# Editing a minibinder against an archaeal exosome protein

The surface covered by the binder was a stretch of beta sheet and its bordering loops on an exosome protein from Candidatus Bathyarchaeota. It mixed hydrophobic side chains with histidines and charged residues.

Target sequence: MSPKTLIRNIEIRVFSHATEDVDKVLISAKNLFPVEIKENLTFKKTQLTGYYKNPIILYKIQLNDKILCLETLKFISDQLNLSDKENLTYNIKNHLDKKNLYLRFDKQLAFVSLLRFSTKDPIHLKVHFETRTTREIIDLAKELGLIL

Starting binder, a helical protein of 94 residues: GLSPEEKAEAEAVKLLASQLVIGKYQNDAEEGERLVAKMMKEIRKDPKLKKVPKRILNNAYKIIYEEGLVDKDELEDLKEGVEKQMEKVAEEEQ

Predicted complex (target, then binder):
């Protein structure tokens, strides 16, 4: 039985600080996607100014193709190491808000195609599920191998 | 052009909008909201801005929503968190 429509969209957000190479930061964010998907991604670039008037660039990637969204979450699930899956399994409800799952990835490791969870200046992933209960989202995450 | 007051207001709106988005995605969202509350405290003391502090904040909320930087639920969470932090900052000054 194939899943019909499980994920409405995926959003990626990442900051590029004034001292960083903006192109490398964008590559890091794109590396969360399978290669055949990332070649066709579009992005939005927004200029921000922090509290100390420091310039910051926000990149936003939005993927709305429901089939590709499921493929992307499966890809991410396959790339995660066991330790990150164990930690997410233990605290998954802290990553859920309404119908959204929030994950944070190490920005520097993503540049070299290593997907590891991190909370320090991370790549932000938001997965918006189709009208689902928290239990159904957790069950799907288990089915995909995102959690154990 | 813009008068000095109008330029100050536009800059304050831009800075608040930026900080709302940055703070939303910081490691500690409560600290991000606290920084916005501190910015509002500074706005209330600024001779160019103090007559319109609520308008400045509301315009910042409008911008981040209209530009798609946050969705509706995220915006409501931000408003609630910032209001709580502004109350906390005001109590600390009393």
């Amino acid at each position: 039985m194939s899943p019909k429509t499980l994920i409405r969209n995926i959003e990626i957000r990442v900051f590029s600080h004034a001292t960083e190479d903006v192109d490398k930061v964008l590559i890091s964010a794109k590396n969360l996607f399978p290669v055949e998907i990332k070649e066709n991604l579009t992005f939005k670039k927004t200029q921000l100014t922090g509290y100390y008037k420091n310039p910051i660039i926000l990149y936003k990637i939005q993927l709305n193709d429901k089939i590709l969204c499921l493929e992307t979450l499966k890809f991410i699930s396959d790339q995660l190491n066991l330790s990150d899956k164990e930690n997410l399994t233990y605290n998954i409800k802290n990553h859920l808000d309404k119908k959204n799952l929030y994950l944070r990835f190490d920005k520097q490791l993503a540049f070299v195609s290593l997907l590891r969870f991190s909370t320090k200046d991370p790549i932000h992933l938001k997965v918006h599920f189709e009208t689902r209960t928290t239990r159904e989202i957790i069950d799907l995450a288990k089915e995909l191998g995102l959690i154990l | 052009g813009l008068s000095p007051e109008e330029k100050a207001e536009a800059e304050a709106v831009k800075l608040l909008a930026s900080q709302l988005v940055i703070g939303k995605y910081q490691n500690d969202a409560e600290e991000g909201e606290r920084l916005v509350a501190k910015m509002m405290k500074e706005i209330r003391k600024d001779p160019k801005l103090k007559k319109v502090p609520k308008r400045i904040l509301n315009n910042a909320y409008k911008i981040i929503y209209e530009e798609g930087l946050v969705d509706k639920d995220e915006l409501e969470d931000l408003k609630e968190g910032v209001e709580k932090q502004m109350e906390k900052v005001a109590e600390e000054e009393q």

All structures and outcomes here were computed, with no measured affinity behind them.

The binder's first helix lay across target F15, L48 and I56, while a later loop and the fourth helix approached target R13 and K126. Each variant carried one edit to the binder and was compared with the running best, initially the starting design.

## S to I at position 18

Binder S18, in the first helix, packed against target L48 and T49 and hydrogen-bonded to the T49 backbone. With isoleucine there, the modelled interface deteriorated sharply, and no reliable pose emerged. Isoleucine lacks a hydroxyl and probably needed more room than the site offered.

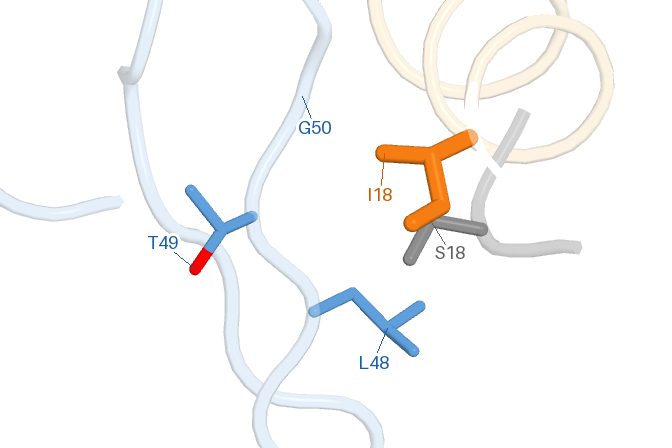
S to I at position 18 beside target L48, T49 and G50, with the old side chain gray, the new one orange and target residues blue. These views use one predicted model apiece and draw its polar contacts as dashes; the text goes by what most predictions agree on, which may be fewer bonds.

## Y to N at position 25

Further along that helix, binder Y25 lay against target R13, F15 and H124, hydrogen-bonding to R13 and, through its backbone, to H124. Asparagine made the modelled interface deteriorate severely, leaving the binder's placement uncertain. A small amide presumably could not replace the broad face of a ring.

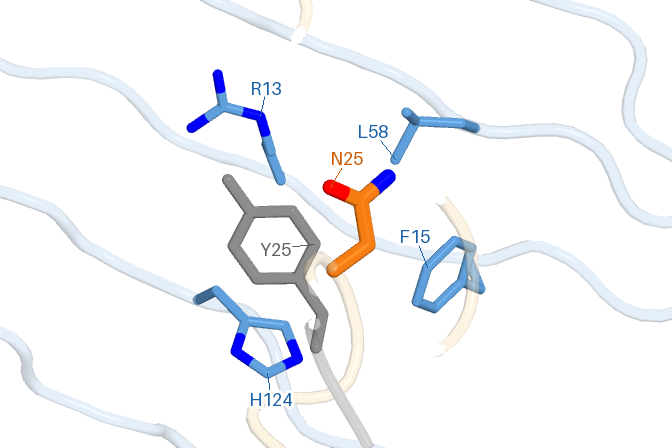
Y to N at position 25, laid onto the earlier pose, with target R13, F15, L58 and H124.

## S to P at position 18

Proline replaced the serine that touched target L48 and T49. The modelled interface deteriorated. P18 kept only the L48 contact, and binder L15 and V21 lost their packing, although Q19 gained contacts. Proline cannot donate a hydrogen bond and may also have distorted the helix.

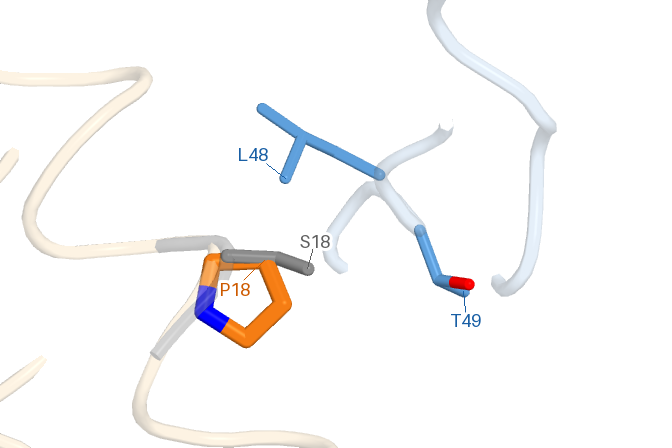
S to P at position 18, with target L48 and T49.

## I to T at position 22

Binder I22, also in the first helix, rested on target F15, L48 and I56. The edit to threonine brought a large deterioration in the modelled interface, with no dependable pose. Threonine keeps the branching but is shorter and more polar, probably a poor match for this hydrophobic patch.

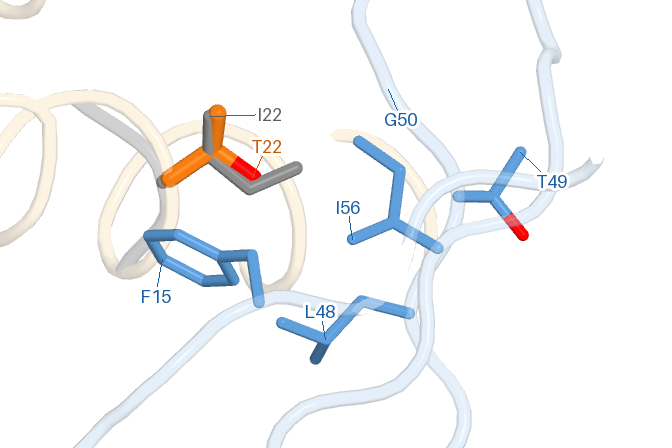
I to T at position 22, laid onto the earlier pose, with target F15, L48, T49, G50 and I56.

## S to T at position 18

Threonine added a methyl group to the serine beside target L48 and T49. The modelled interface deteriorated. T18 preserved the packing and hydrogen bond, but binder L15 lost target T49 and K53, and Q19 lost its bond to the target Y51 backbone. Even this little extra bulk may have shifted the helix.

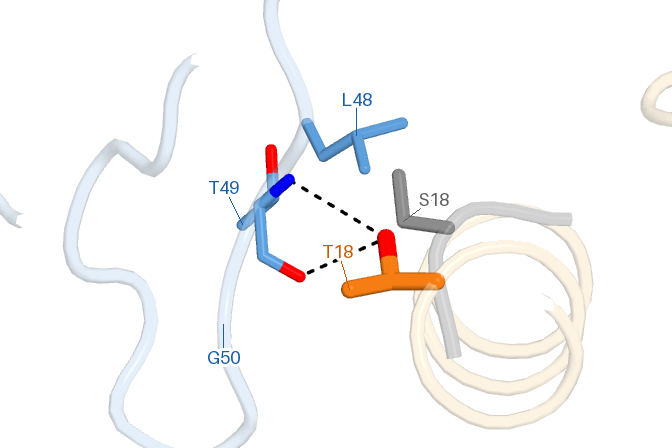
S to T at position 18, with target L48, T49 and G50.

## V to W at position 21

Binder V21 packed against target L48 from the first helix. When it became tryptophan, the modelled interface deteriorated greatly and the binder had no convincing placement. The large indole probably could not fit between helix and sheet.

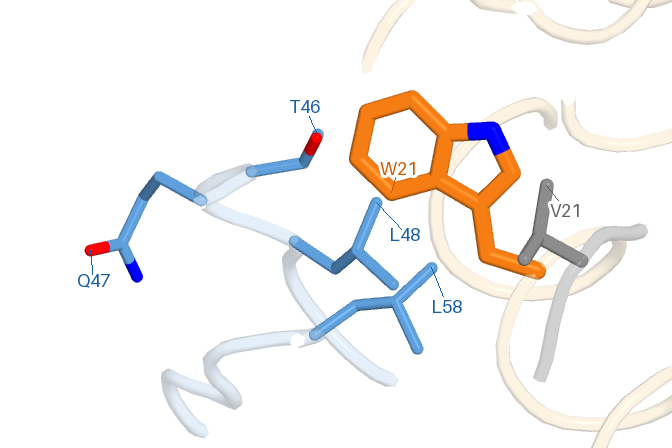
V to W at position 21, laid onto the earlier pose, with target T46, Q47, L48 and L58.

## V to Y at position 70

Binder V70, in the loop before the fourth helix, only grazed target R13. Tyrosine caused the modelled interface to deteriorate. Its ring likewise just brushed R13, while binder N27 gained target K120 and D121 and binder L15 lost target K53. These scattered changes offered no clear explanation.

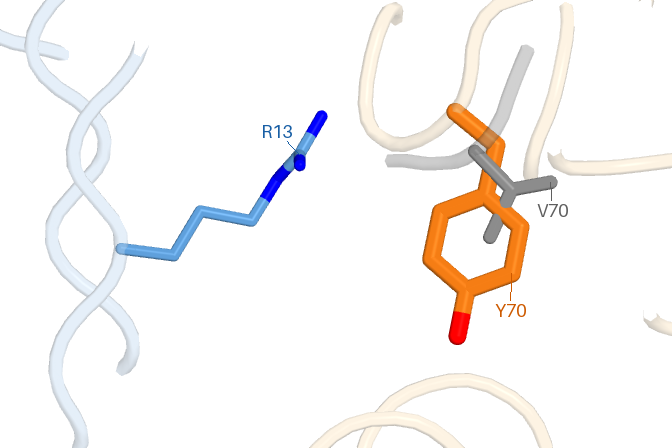
V to Y at position 70, with target R13.

## I to Q at position 22

Glutamine took the place of the isoleucine on target F15, L48 and I56. The modelled interface deteriorated. Q22 reached only F15, and binder S18, Q19 and V21 lost contacts, though Q26 and N27 gained hydrogen bonds. A polar tip apparently suited this patch less well than branched hydrocarbon.

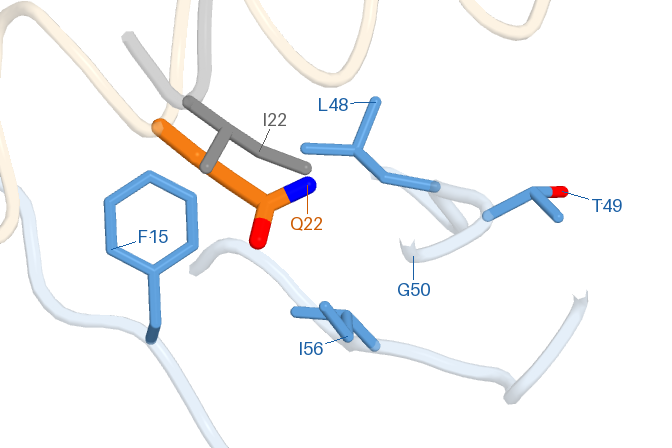
I to Q at position 22, with target F15, L48, T49, G50 and I56.

## Y to A at position 25

Alanine removed the ring that lay against target R13, F15 and H124. The modelled interface deteriorated markedly, and no trustworthy pose was found. A methyl group probably left too much of that surface uncovered.

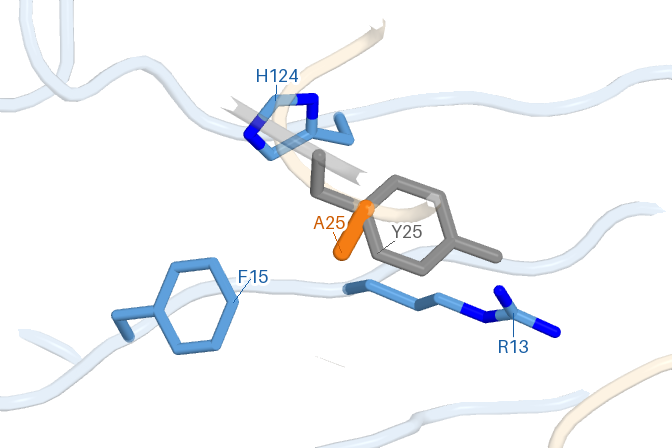
Y to A at position 25, with target R13, F15 and H124.

## Y to F at position 25

Phenylalanine removed the hydroxyl from the tyrosine that packed against target R13, F15 and H124 and hydrogen-bonded to R13. The modelled interface improved greatly, and this variant became the running best.

F25 kept the packing without the tyrosine's hydrogen bonds. Binder Q26 gained target H17 and D121, and the N27 backbone bonded to target R104, while bonds to target Y51 and the I22 contact with target I56 disappeared. The ring seemed to be what mattered, and shedding the hydroxyl may have let the helix settle differently.

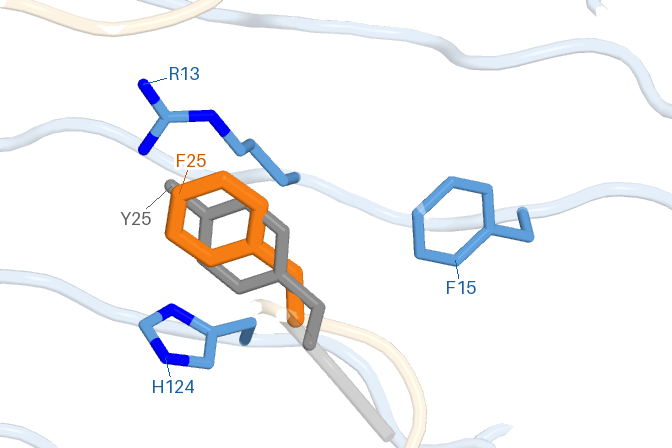
Y to F at position 25, with target R13, F15 and H124.

## I to Y at position 22

In the running best, now carrying F25, binder I22 touched target F15 and L48. With tyrosine, the modelled interface deteriorated steeply. Y22 reached target F15, H17 and I56 but left L48, and binder Q26 lost its H17 bond and D121 packing. The ring probably crowded out its neighbour.

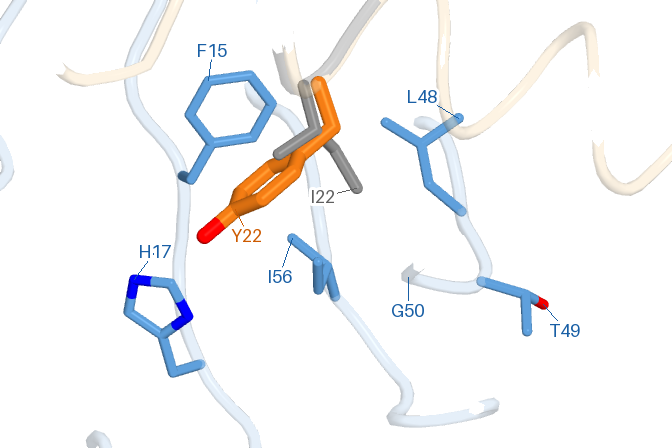
I to Y at position 22, with target F15, H17, L48, T49, G50 and I56.

## E to Y at position 67

Binder E67, in the third helix, hydrogen-bonded through its backbone to target K44. The modelled interface deteriorated on the edit to tyrosine. Y67 kept that bond and added nothing, so the contacts did not account for the decline.

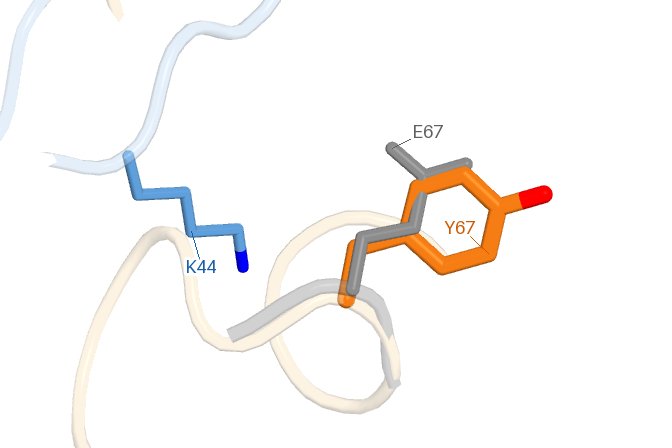
E to Y at position 67, with target K44.

## S to L at position 18

Leucine replaced the serine that packed against target L48 and bonded to the T49 backbone. A severe deterioration of the modelled interface followed, without a credible pose. Like the earlier edits here, this suggested a tight site suited to a small hydrogen-bonding side chain.

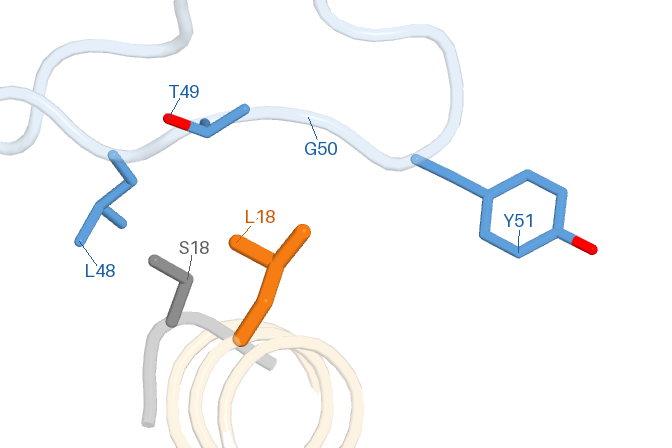
S to L at position 18, with target L48, T49, G50 and Y51.

## Q to M at position 26

Binder Q26, at the end of the first helix, packed against target F15 and D121, hydrogen-bonded to H17 and shared a backbone bond with D121. Methionine improved the modelled interface and joined F25 in the running best.

M26 kept the backbone bond and packed against target F15, H17, I56 and D121. Binder Q19 regained its bond to the target Y51 backbone, and the K24 backbone bonded to target R104. A flexible nonpolar chain probably covered this partly hydrophobic corner better than an amide.

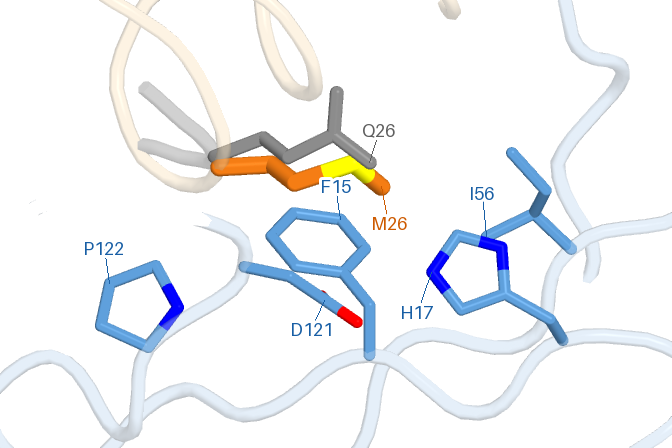
Q to M at position 26, with target F15, H17, I56, D121 and P122.

## E to N at position 67

With F25 and M26 in place, binder E67 had no persistent target contact. Asparagine left the modelled interface essentially unchanged and was not kept. The N67 backbone bonded to target K44, and binder V21 touched target L48, but neither contact brought an evident benefit.

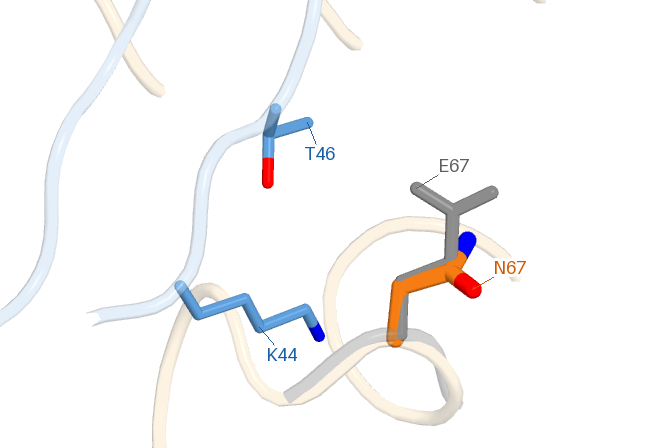
E to N at position 67, with target K44 and T46.

## A to G at position 29

Binder A29, in the second helix, made no lasting contact with the target. The modelled interface held steady with glycine, and the running best kept alanine. G29 also stayed clear of the target, which probably explained the tolerance.

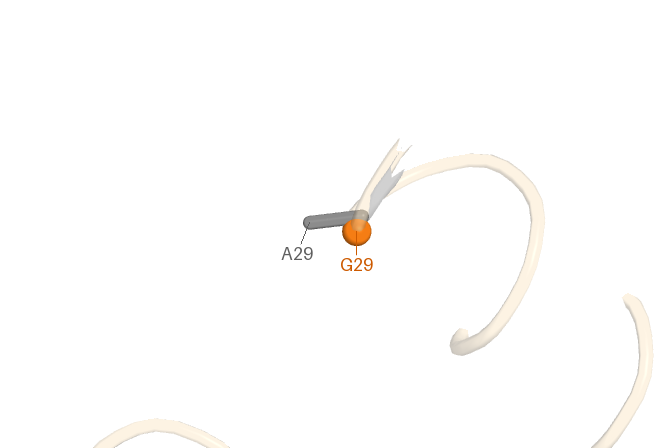
A to G at position 29, with no target residue close enough to draw.

## E to G at position 74

Binder E74, in the fourth helix, formed salt bridges with target R13 and K126 and packed against K126, despite lying near the like-charged target E11. Glycine made the modelled interface deteriorate sharply. G74 had no steady contact, and binder M26 lost target F15. Removing the salt bridges was the likely cause, perhaps compounded by a looser helix.

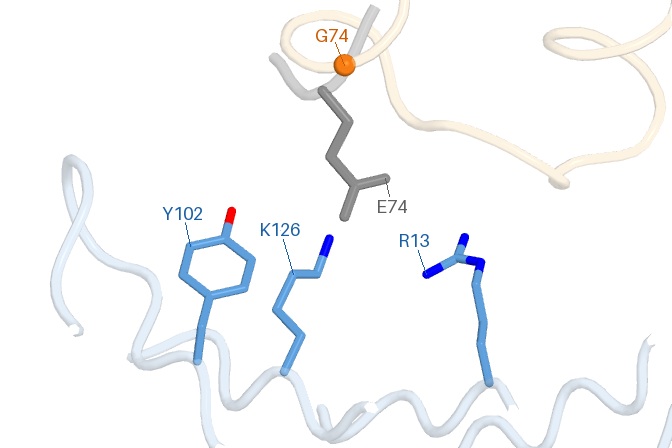
E to G at position 74, with target R13, Y102 and K126.

## D to E at position 77

Binder D77, also in the fourth helix, sat near the like-charged target D97. With glutamate, the modelled interface stayed about the same, and the edit was not retained. E77 remained close to D97, so lengthening the chain presumably left any repulsion in place.

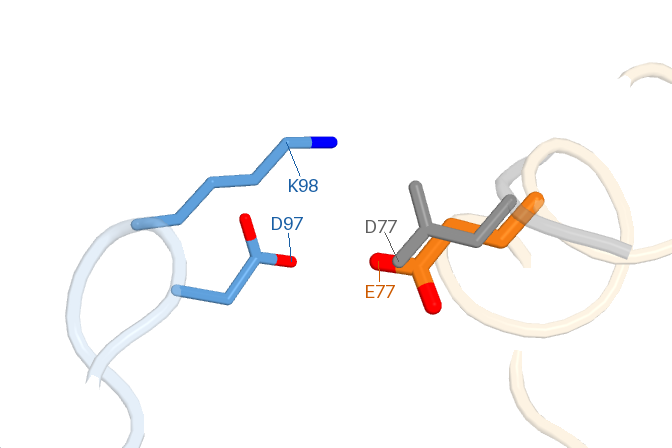
D to E at position 77, with target D97 and K98.

## The final design

The best design overall combined Y to F at position 25 with Q to M at position 26. Its modelled interface was confidently predicted and greatly improved over the start.

Final sequence: GLSPEEKAEAEAVKLLASQLVIGKFMNDAEEGERLVAKMMKEIRKDPKLKKVPKRILNNAYKIIYEEGLVDKDELEDLKEGVEKQMEKVAEEEQ

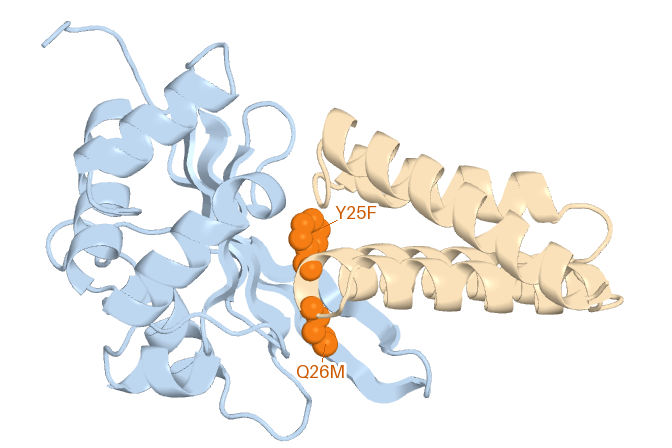
The final complex, with the target pale blue, the binder pale orange and the side chains that differ from the start as orange spheres.

## What the target wanted

The predictions favored a closely fitted first helix. Binder position 18 did best with serine against target L48 and T49, and position 22 with a medium-sized, branched hydrophobic side chain near L48. Position 25 called for an aromatic ring on target R13, F15 and H124, preferably without a hydroxyl. Position 26 preferred methionine to glutamine across target F15, H17 and I56. In the fourth helix, the predictions supported an acidic residue at position 74, paired with target R13 and K126.

The edits to avoid were added bulk at binder positions 18 and 21, proline at 18, polar or oversized side chains at 22, and loss of the ring at 25 or the glutamate at 74. Tyrosine at the peripheral positions 67 and 70 was also disfavored, while modest edits at 29, 67 and 77 made little predicted difference.